Side-chain changes in a nanobody modeled against a Nocardia DUF4440 protein

An arginine stands on a helix at the site examined here, near a patch of leucines and a run of strand and loop residues. The site belongs to a DUF4440 domain-containing protein from Nocardia, and the binder was a nanobody. All complexes were modeled, and every outcome was predicted from those models rather than measured.

Target sequence: MSASDSLDPVAEVEHVHALLSAWLGTDADQQVLEQFAATQHDSFSMVTLDGARVSQSELLSGLRRAKNSRPGLDIEIDDVELLLVEGSVTVVRFLERHHFDGKHTDRRSTAVLTTDGAPPRYRWRIIQETAVPTD

Starting nanobody: QVQLVETGGGLVQPGGSLRLSCTASGFTGKINEATWYRQAPGKQRELVAVINTIFDAINYTDSVRGRFTISRDNTKNMVYLQMNSLKPEDTAVYYCNVGGLDSWGQGTQVTVSS

Here is the predicted structure of the unmutated complex.
């Protein structure tokens, strides 16, 4: 049994986005940002809706300036697909629905997670986002 | 190396408007985050507005919310600050920043007085 077999990728995707919505959507304790940062692999990067490549340091620097910048933001996760589990690598795809100011915007994201540590945990290595029309 | 140039400041009466512009010469790629700061004489530089497309986040310090609007033009690597209903307490040198750079431009002076 690989370490990743005992982990729940749906719970992981939901947890990480709950940390993010708490940070962006409330006057959260600094520990929330620390917990979010701890989910990331040291080599984390993402591709945004605008096609920009963002490093871990750029992401975290931006988050420090964005606390409670979207009061009441709620991020709903749906349609989690487990695309691949191979060794310590897990690939997932999921829908993110961002509820804010009475409206929502959707994105479908593909993420690469790795497993390490004792007890084992996921580390987010890569995420790429694609906008989904809301109609 | 990126050079930041702020323009659009000036002297206006209370209730007036100004539009500040920021050019990030030498910046490659898309601007994912842009900020405006201001510094009044004898005070620390304070955040005024931030726009971040990574998080769909736009935030303003409370004293300017509803009066100022930050925006950007990705095709021109330009950042703007539309300032309406200006008050004497908005008097300061305004600075932009992109991507969290450690370098700063000279800023643009905004003076609001009757």
């Amino acid at each position: 049994m690989s370490a990743s077999d005992s982990l729940d990728p749906v719970a992981e995707v939901e947890h990480v986005h709950a940390l993010l919505s708490a940070w962006l959507g409330t006057d959260a304790d600094q520990q929330v940002l620390e917990q979010f940062a701890a989910t990331q692999h040291d080599s984390f990067s993402m591709v945004t809706l605008d096609g920009a490549r963002v490093s871990q340091s750029e992401l975290l620097s931006g988050l420090r300036r964005a606390k409670n910048s979207r009061p009441g933001l709620d991020i709903e996760i749906d349609d989690v697909e487990l695309l691949l589990v191979e060794g310590s690598v897990t690939v997932v795809r999921f829908l993110e629905r961002h509820h804010f100011d009475g409206k929502h915007t959707d994105r479908r994201s593909t993420a690469v997670l790795t497993t390490d540590g004792a007890p084992p945990r996921y580390r987010w290595r890569i995420i790429q986002e694609t906008a989904v029309p809301t109609d | 190396q990126v050079q930041l140039v702020e323009t659009g400041g000036g002297l206006v009466q209370p209730g007036g408007s100004l539009r500040l512009s920021c050019t990030a010469s030498g910046f490659t790629g898309k601007i994912n985050e842009a900020t405006w700061y201001r510094q009044a004489p004898g005070k620390q530089r304070e955040l005024v507005a931030v726009i971040n497309t990574i998080f769909d986040a736009i935030n303003y310090t409370d004293s300017v919310r509803g009066r100022f609007t930050i925006s950007r033009d990705n095709t021109k690597n330009m950042v703007y600050l539309q300032m309406n209903s200006l008050k004497p307490e908005d008097t300061a040198v305004y600075y932009c920043n992109v991507g969290g750079l450690d370098s700063w431009g000279q800023g643009t002076q905004v003076t609001v007085s009757s």

Residues are numbered sequentially along each chain, without an antibody numbering scheme. In the starting model, nanobody I54 and F55 in CDR2 lay against hydrophobic target residues, while E33, D56 and R72 formed salt bridges with target R65, R107 and D50, respectively. Each variant was made from and compared with the reference, the best design up to that point.

The pair E33Y and F55G was disfavored by the calculation. In the reference, E33 in CDR1 paired with target R65, and F55 rested on target L20, L24, L59, G62 and L63. Tyrosine lacks the charge and glycine has no side chain to cover the leucines. The variant could not be placed reliably, and either loss may have been responsible.

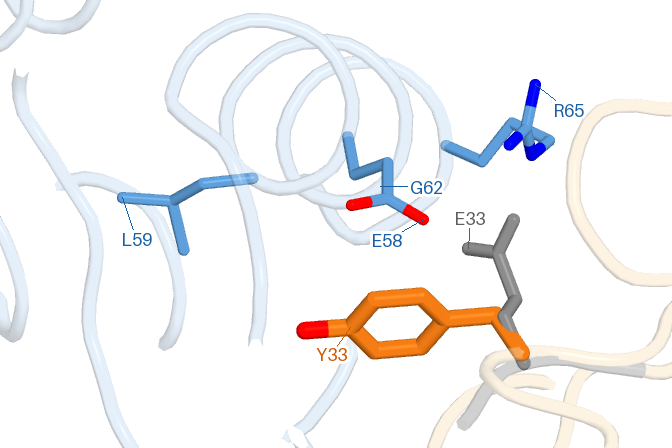
E33Y near target E58, L59, G62 and R65, with the variant laid onto the earlier pose (old side chain gray, new one orange, target residues blue). Dashes in these pictures mark polar contacts in a single prediction; a bond that most other predictions lack is treated as absent in the text.

The calculation favored G29N with A57S, and this variant became the reference. Position 29 in CDR1 had no consistent target contact before or after, and position 57 in CDR2 still only grazed target A66, S69 and R70. The contacts did not explain the gain.

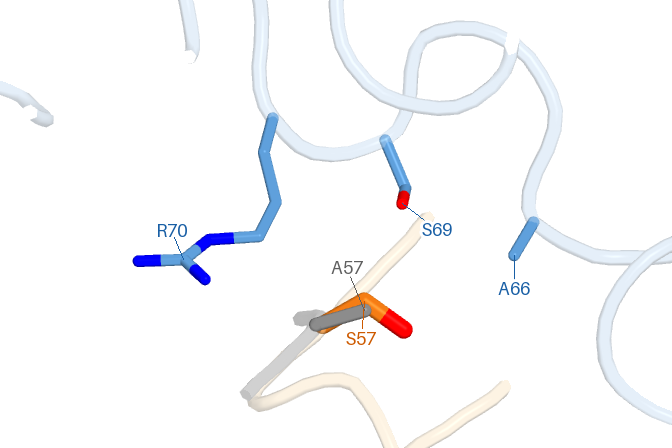
A57S with target A66, S69 and R70.

E33L combined with F55V was strongly disfavored. Leucine could not replace the salt bridge to target R65, and valine offered the leucine patch much less surface than phenylalanine. No dependable binding mode emerged, and the two effects could not be separated.

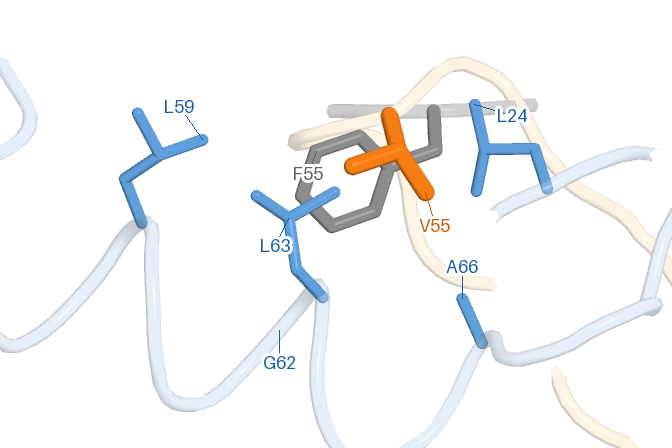
F55V with target L24, L59, G62, L63 and A66.

D56Y and N59E, both in CDR2, were together strongly disfavored by the calculation. D56 had lain against target R70, while N59 had hydrogen-bonded to the backbone of target K67 and touched S69. The variant's position on the target was uncertain. A bulky ring in place of an acid beside arginine, or loss of the amide as a hydrogen-bond donor, could each have contributed.

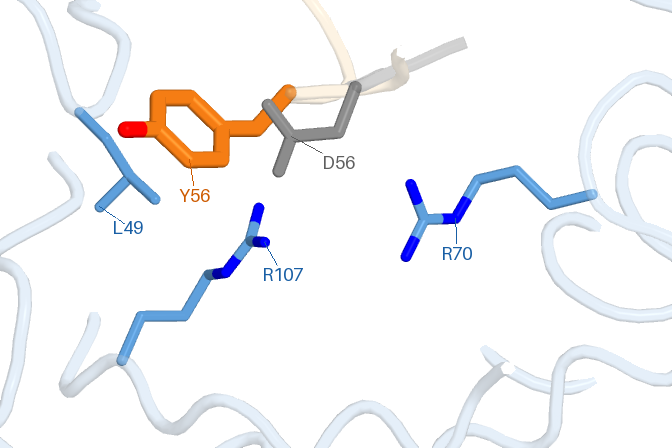
D56Y with target L49, R70 and R107.

The calculation strongly disfavored the single change S57P. Serine had only brushed target A66, S69 and R70, yet the proline variant gave no trustworthy complex. Proline restricts the backbone and removes its amide hydrogen, so it may have distorted the loop carrying I54, F55 and D56.

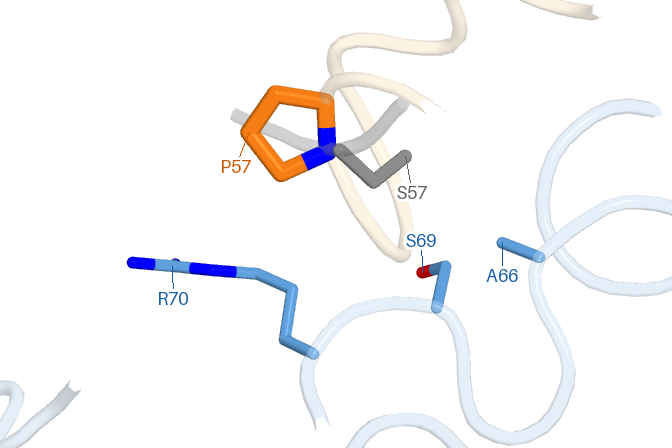
S57P near target A66, S69 and R70, with the variant laid onto the earlier pose.

F55V on its own was disfavored. Phenylalanine had covered target L24, L59, G62 and L63 and made a backbone hydrogen bond to R70, whereas valine reached only L24 and L63. The nanobody shifted, gaining contacts that included a hydrogen bond from N52 to the target G62 backbone, but losing those of K30 with target D50 and N59 with target S69. Valine was probably too small for the patch. The heavier penalty when E33L accompanied it suggested that the glutamate also mattered.

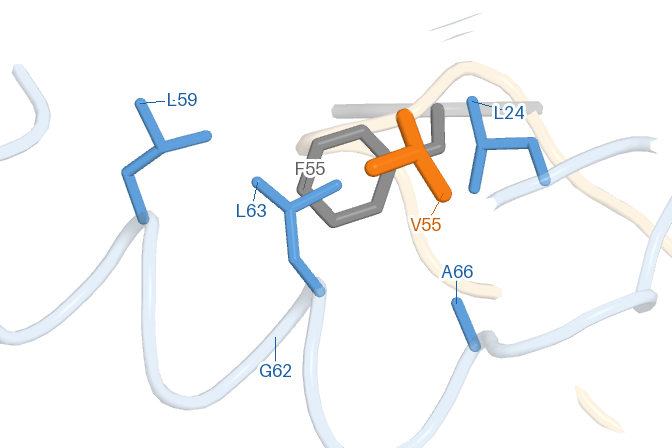
F55V with target L24, L59, G62, L63 and A66.

E33D, which shortened the acid by one carbon, was disfavored by the calculation. The salt bridge to target R65 survived. N29 gained a hydrogen bond to the target R53 backbone and I54 gained contact with target M46 and L59, but N59 left target S69. The shorter reach may have forced a less suitable fit, although the contacts gave no clear cause.

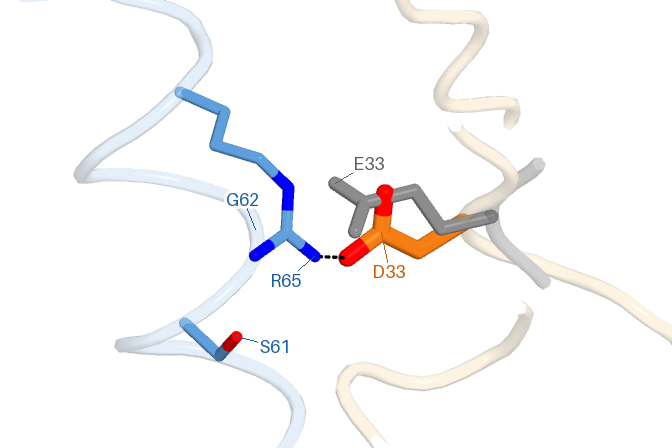
E33D with target S61, G62 and R65.

A variant carrying K30S and N52S was strongly disfavored. K30 in CDR1 had donated a hydrogen bond to the backbone of target D50, and N52 in CDR2 had lightly touched target G62. With serine at both positions, the placement became unreliable. Lost reach or altered loop shape may have been the cause, but neither change was tested alone.

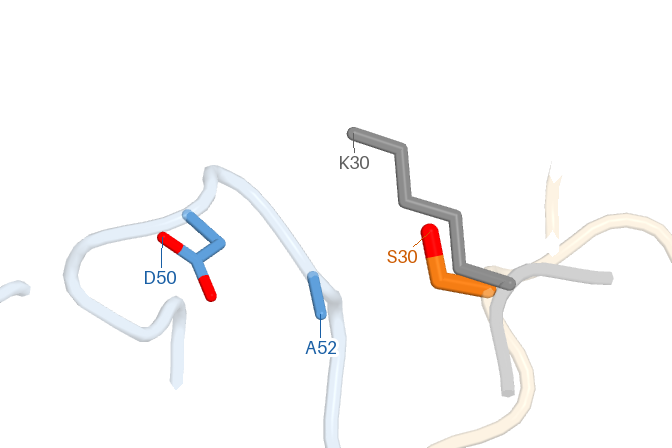
K30S with target D50 and A52.

N32F in CDR1 was strongly favored by the calculation and was carried into the reference. Asparagine had merely skimmed target A52, R53, V54 and E58, whereas phenylalanine packed against A52, V54 and E58. The ring probably covered nonpolar surface that the small amide had left poorly filled. Nearby, N29 settled against target R53 and hydrogen-bonded to its backbone, and K30 exchanged its bond to target D50 for contact with A52.

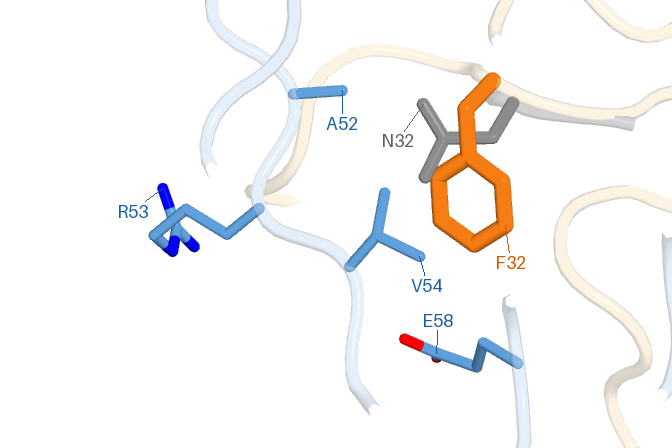
N32F with target A52, R53, V54 and E58.

V50W with F55W, both in CDR2, was neither favored nor disfavored, so the reference was kept. W55 retained the contacts of phenylalanine, and W50 lay against target R65 and A66, where valine had only grazed R65. Nanobody T28, S57 and N74 gained contacts, but the salt bridges of E33 and D56 disappeared, as did the contact of I54 with target M46. The gains and losses apparently offset each other.

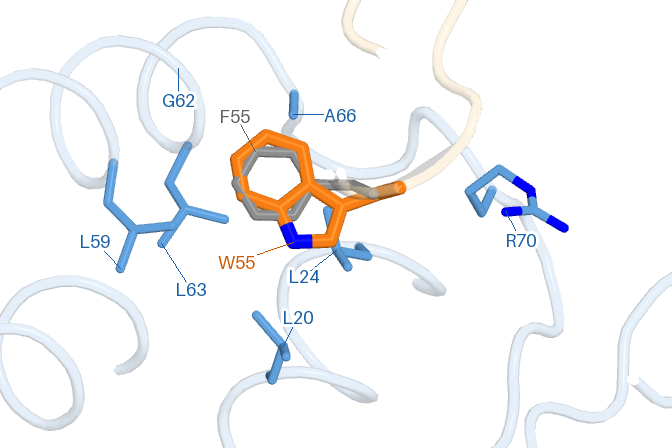
F55W with target L20, L24, L59, G62, L63, A66 and R70.

The calculation disfavored I54V together with D56G. Isoleucine had touched target M46, V54 and L59, while the shorter valine kept only M46. Glycine made a backbone hydrogen bond to target R70 but gave up the aspartate's packing on R70 and its salt bridge with R107. Both losses plausibly contributed.

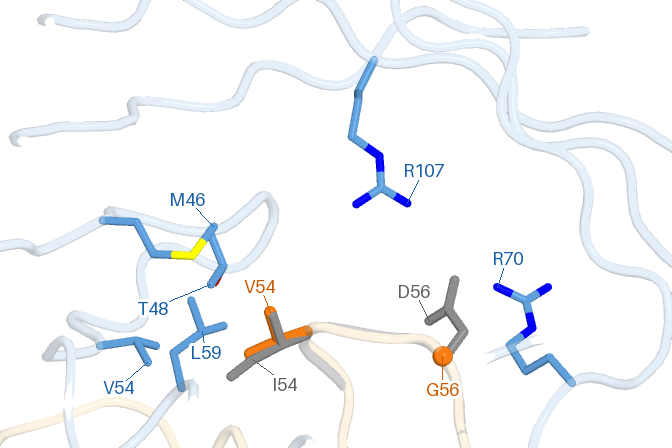
I54V and D56G with target M46, T48, V54, L59, R70 and R107.

Two changes in CDR3, G99N and L101T, were jointly favored and entered the reference. Position 99 remained in marginal contact with target E58, and position 101 had no steady partner in either form. The only new contact was between framework L47 and target R65. Any benefit was therefore probably indirect and could not be assigned to either change.

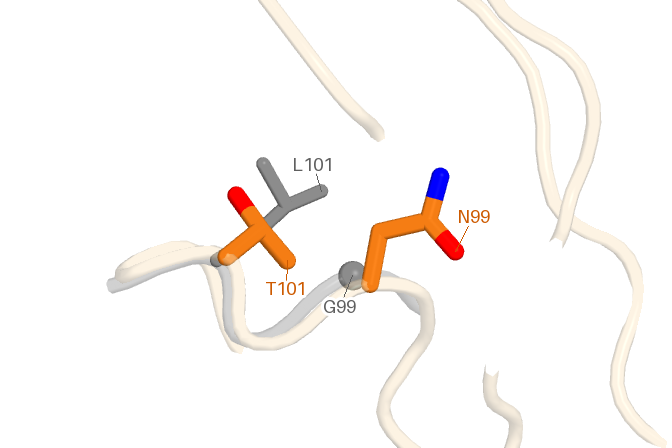
G99N and L101T, with no target residue close enough to be drawn.

S57N was disfavored by the calculation. Unlike serine, asparagine packed against target A66 and S69 and hydrogen-bonded to S69, and D56 gained a salt bridge with target R70. However, N59 lost its hydrogen bond to the target R65 backbone. The added contacts did not yield a better prediction, perhaps because the larger side chain disturbed the seating of the loop.

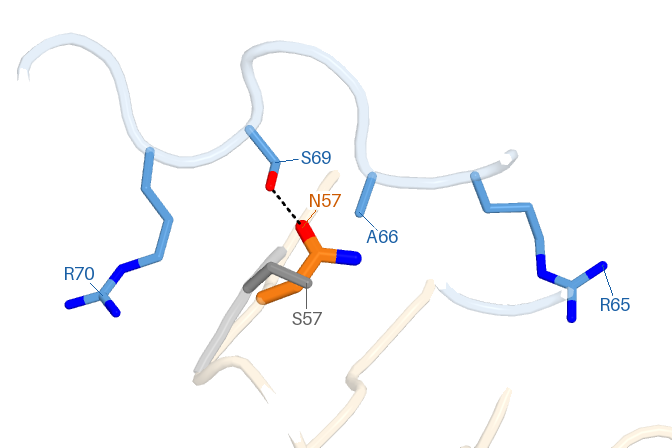
S57N with target R65, A66, S69 and R70.

The calculation disfavored N29Y. Asparagine had packed on target R53 and hydrogen-bonded to its backbone, whereas tyrosine found no lasting contact. K30 recovered its bond to target D50, apparently without making up the loss. A compact amide seemed better suited to this exposed backbone than a large ring.

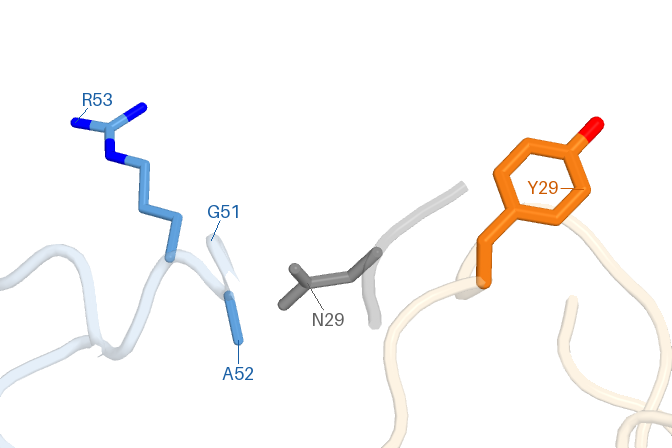
N29Y with target G51, A52 and R53.

Introducing N99M gave a disfavored variant. The faint contact with target E58 vanished and L47 no longer rested on target R65, although T28 gained a backbone hydrogen bond to target R53. Methionine may have altered CDR3 and the nanobody's seating, but the contacts offered little explanation.

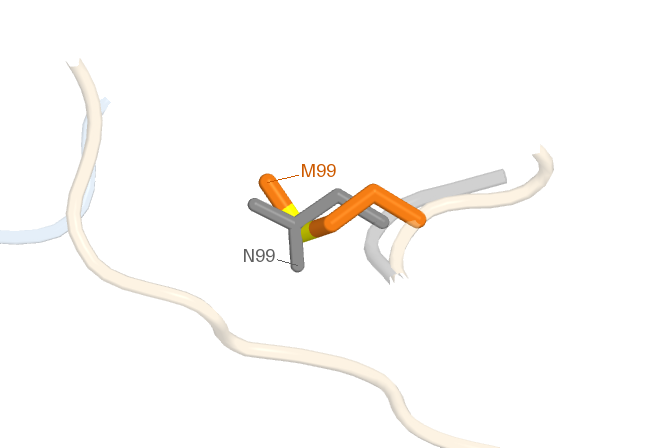
N99M, with no target residue close enough to be drawn.

The best design overall carried G29N, N32F, A57S, G99N and L101T. It was strongly favored over the starting nanobody, and its interface was predicted with confidence.

Final nanobody: QVQLVETGGGLVQPGGSLRLSCTASGFTNKIFEATWYRQAPGKQRELVAVINTIFDSINYTDSVRGRFTISRDNTKNMVYLQMNSLKPEDTAVYYCNVNGTDSWGQGTQVTVSS

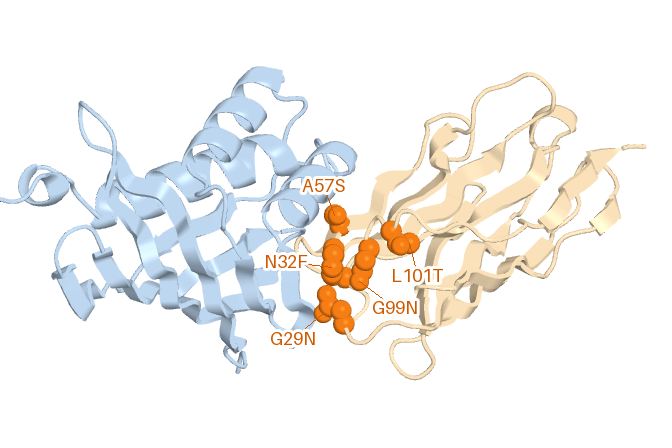
The final complex, with the target pale blue, the nanobody pale orange and side chains that differ from the start as orange spheres.

Overall, the predictions favored an interface carried by hydrophobic side chains in CDR1 and CDR2. They favored phenylalanine at nanobody position 32 against target A52, V54 and E58, and a large aromatic at 55 over target L24, L59, G62 and L63, with isoleucine retained at 54. Around this core, the preferred design kept E33 facing target R65, D56 beside target R70 and R107, and R72 opposite target D50, while asparagines at 29 and 59 bonded to the target backbone. Serine suited position 57, and asparagine suited 99, where it had entered together with T101. The predictions argued against a small side chain at 55, a shorter acid at 33, proline or asparagine at 57, tyrosine at 29 and methionine at 99, and against trimming 30 and 52, or 54 and 56, in pairs.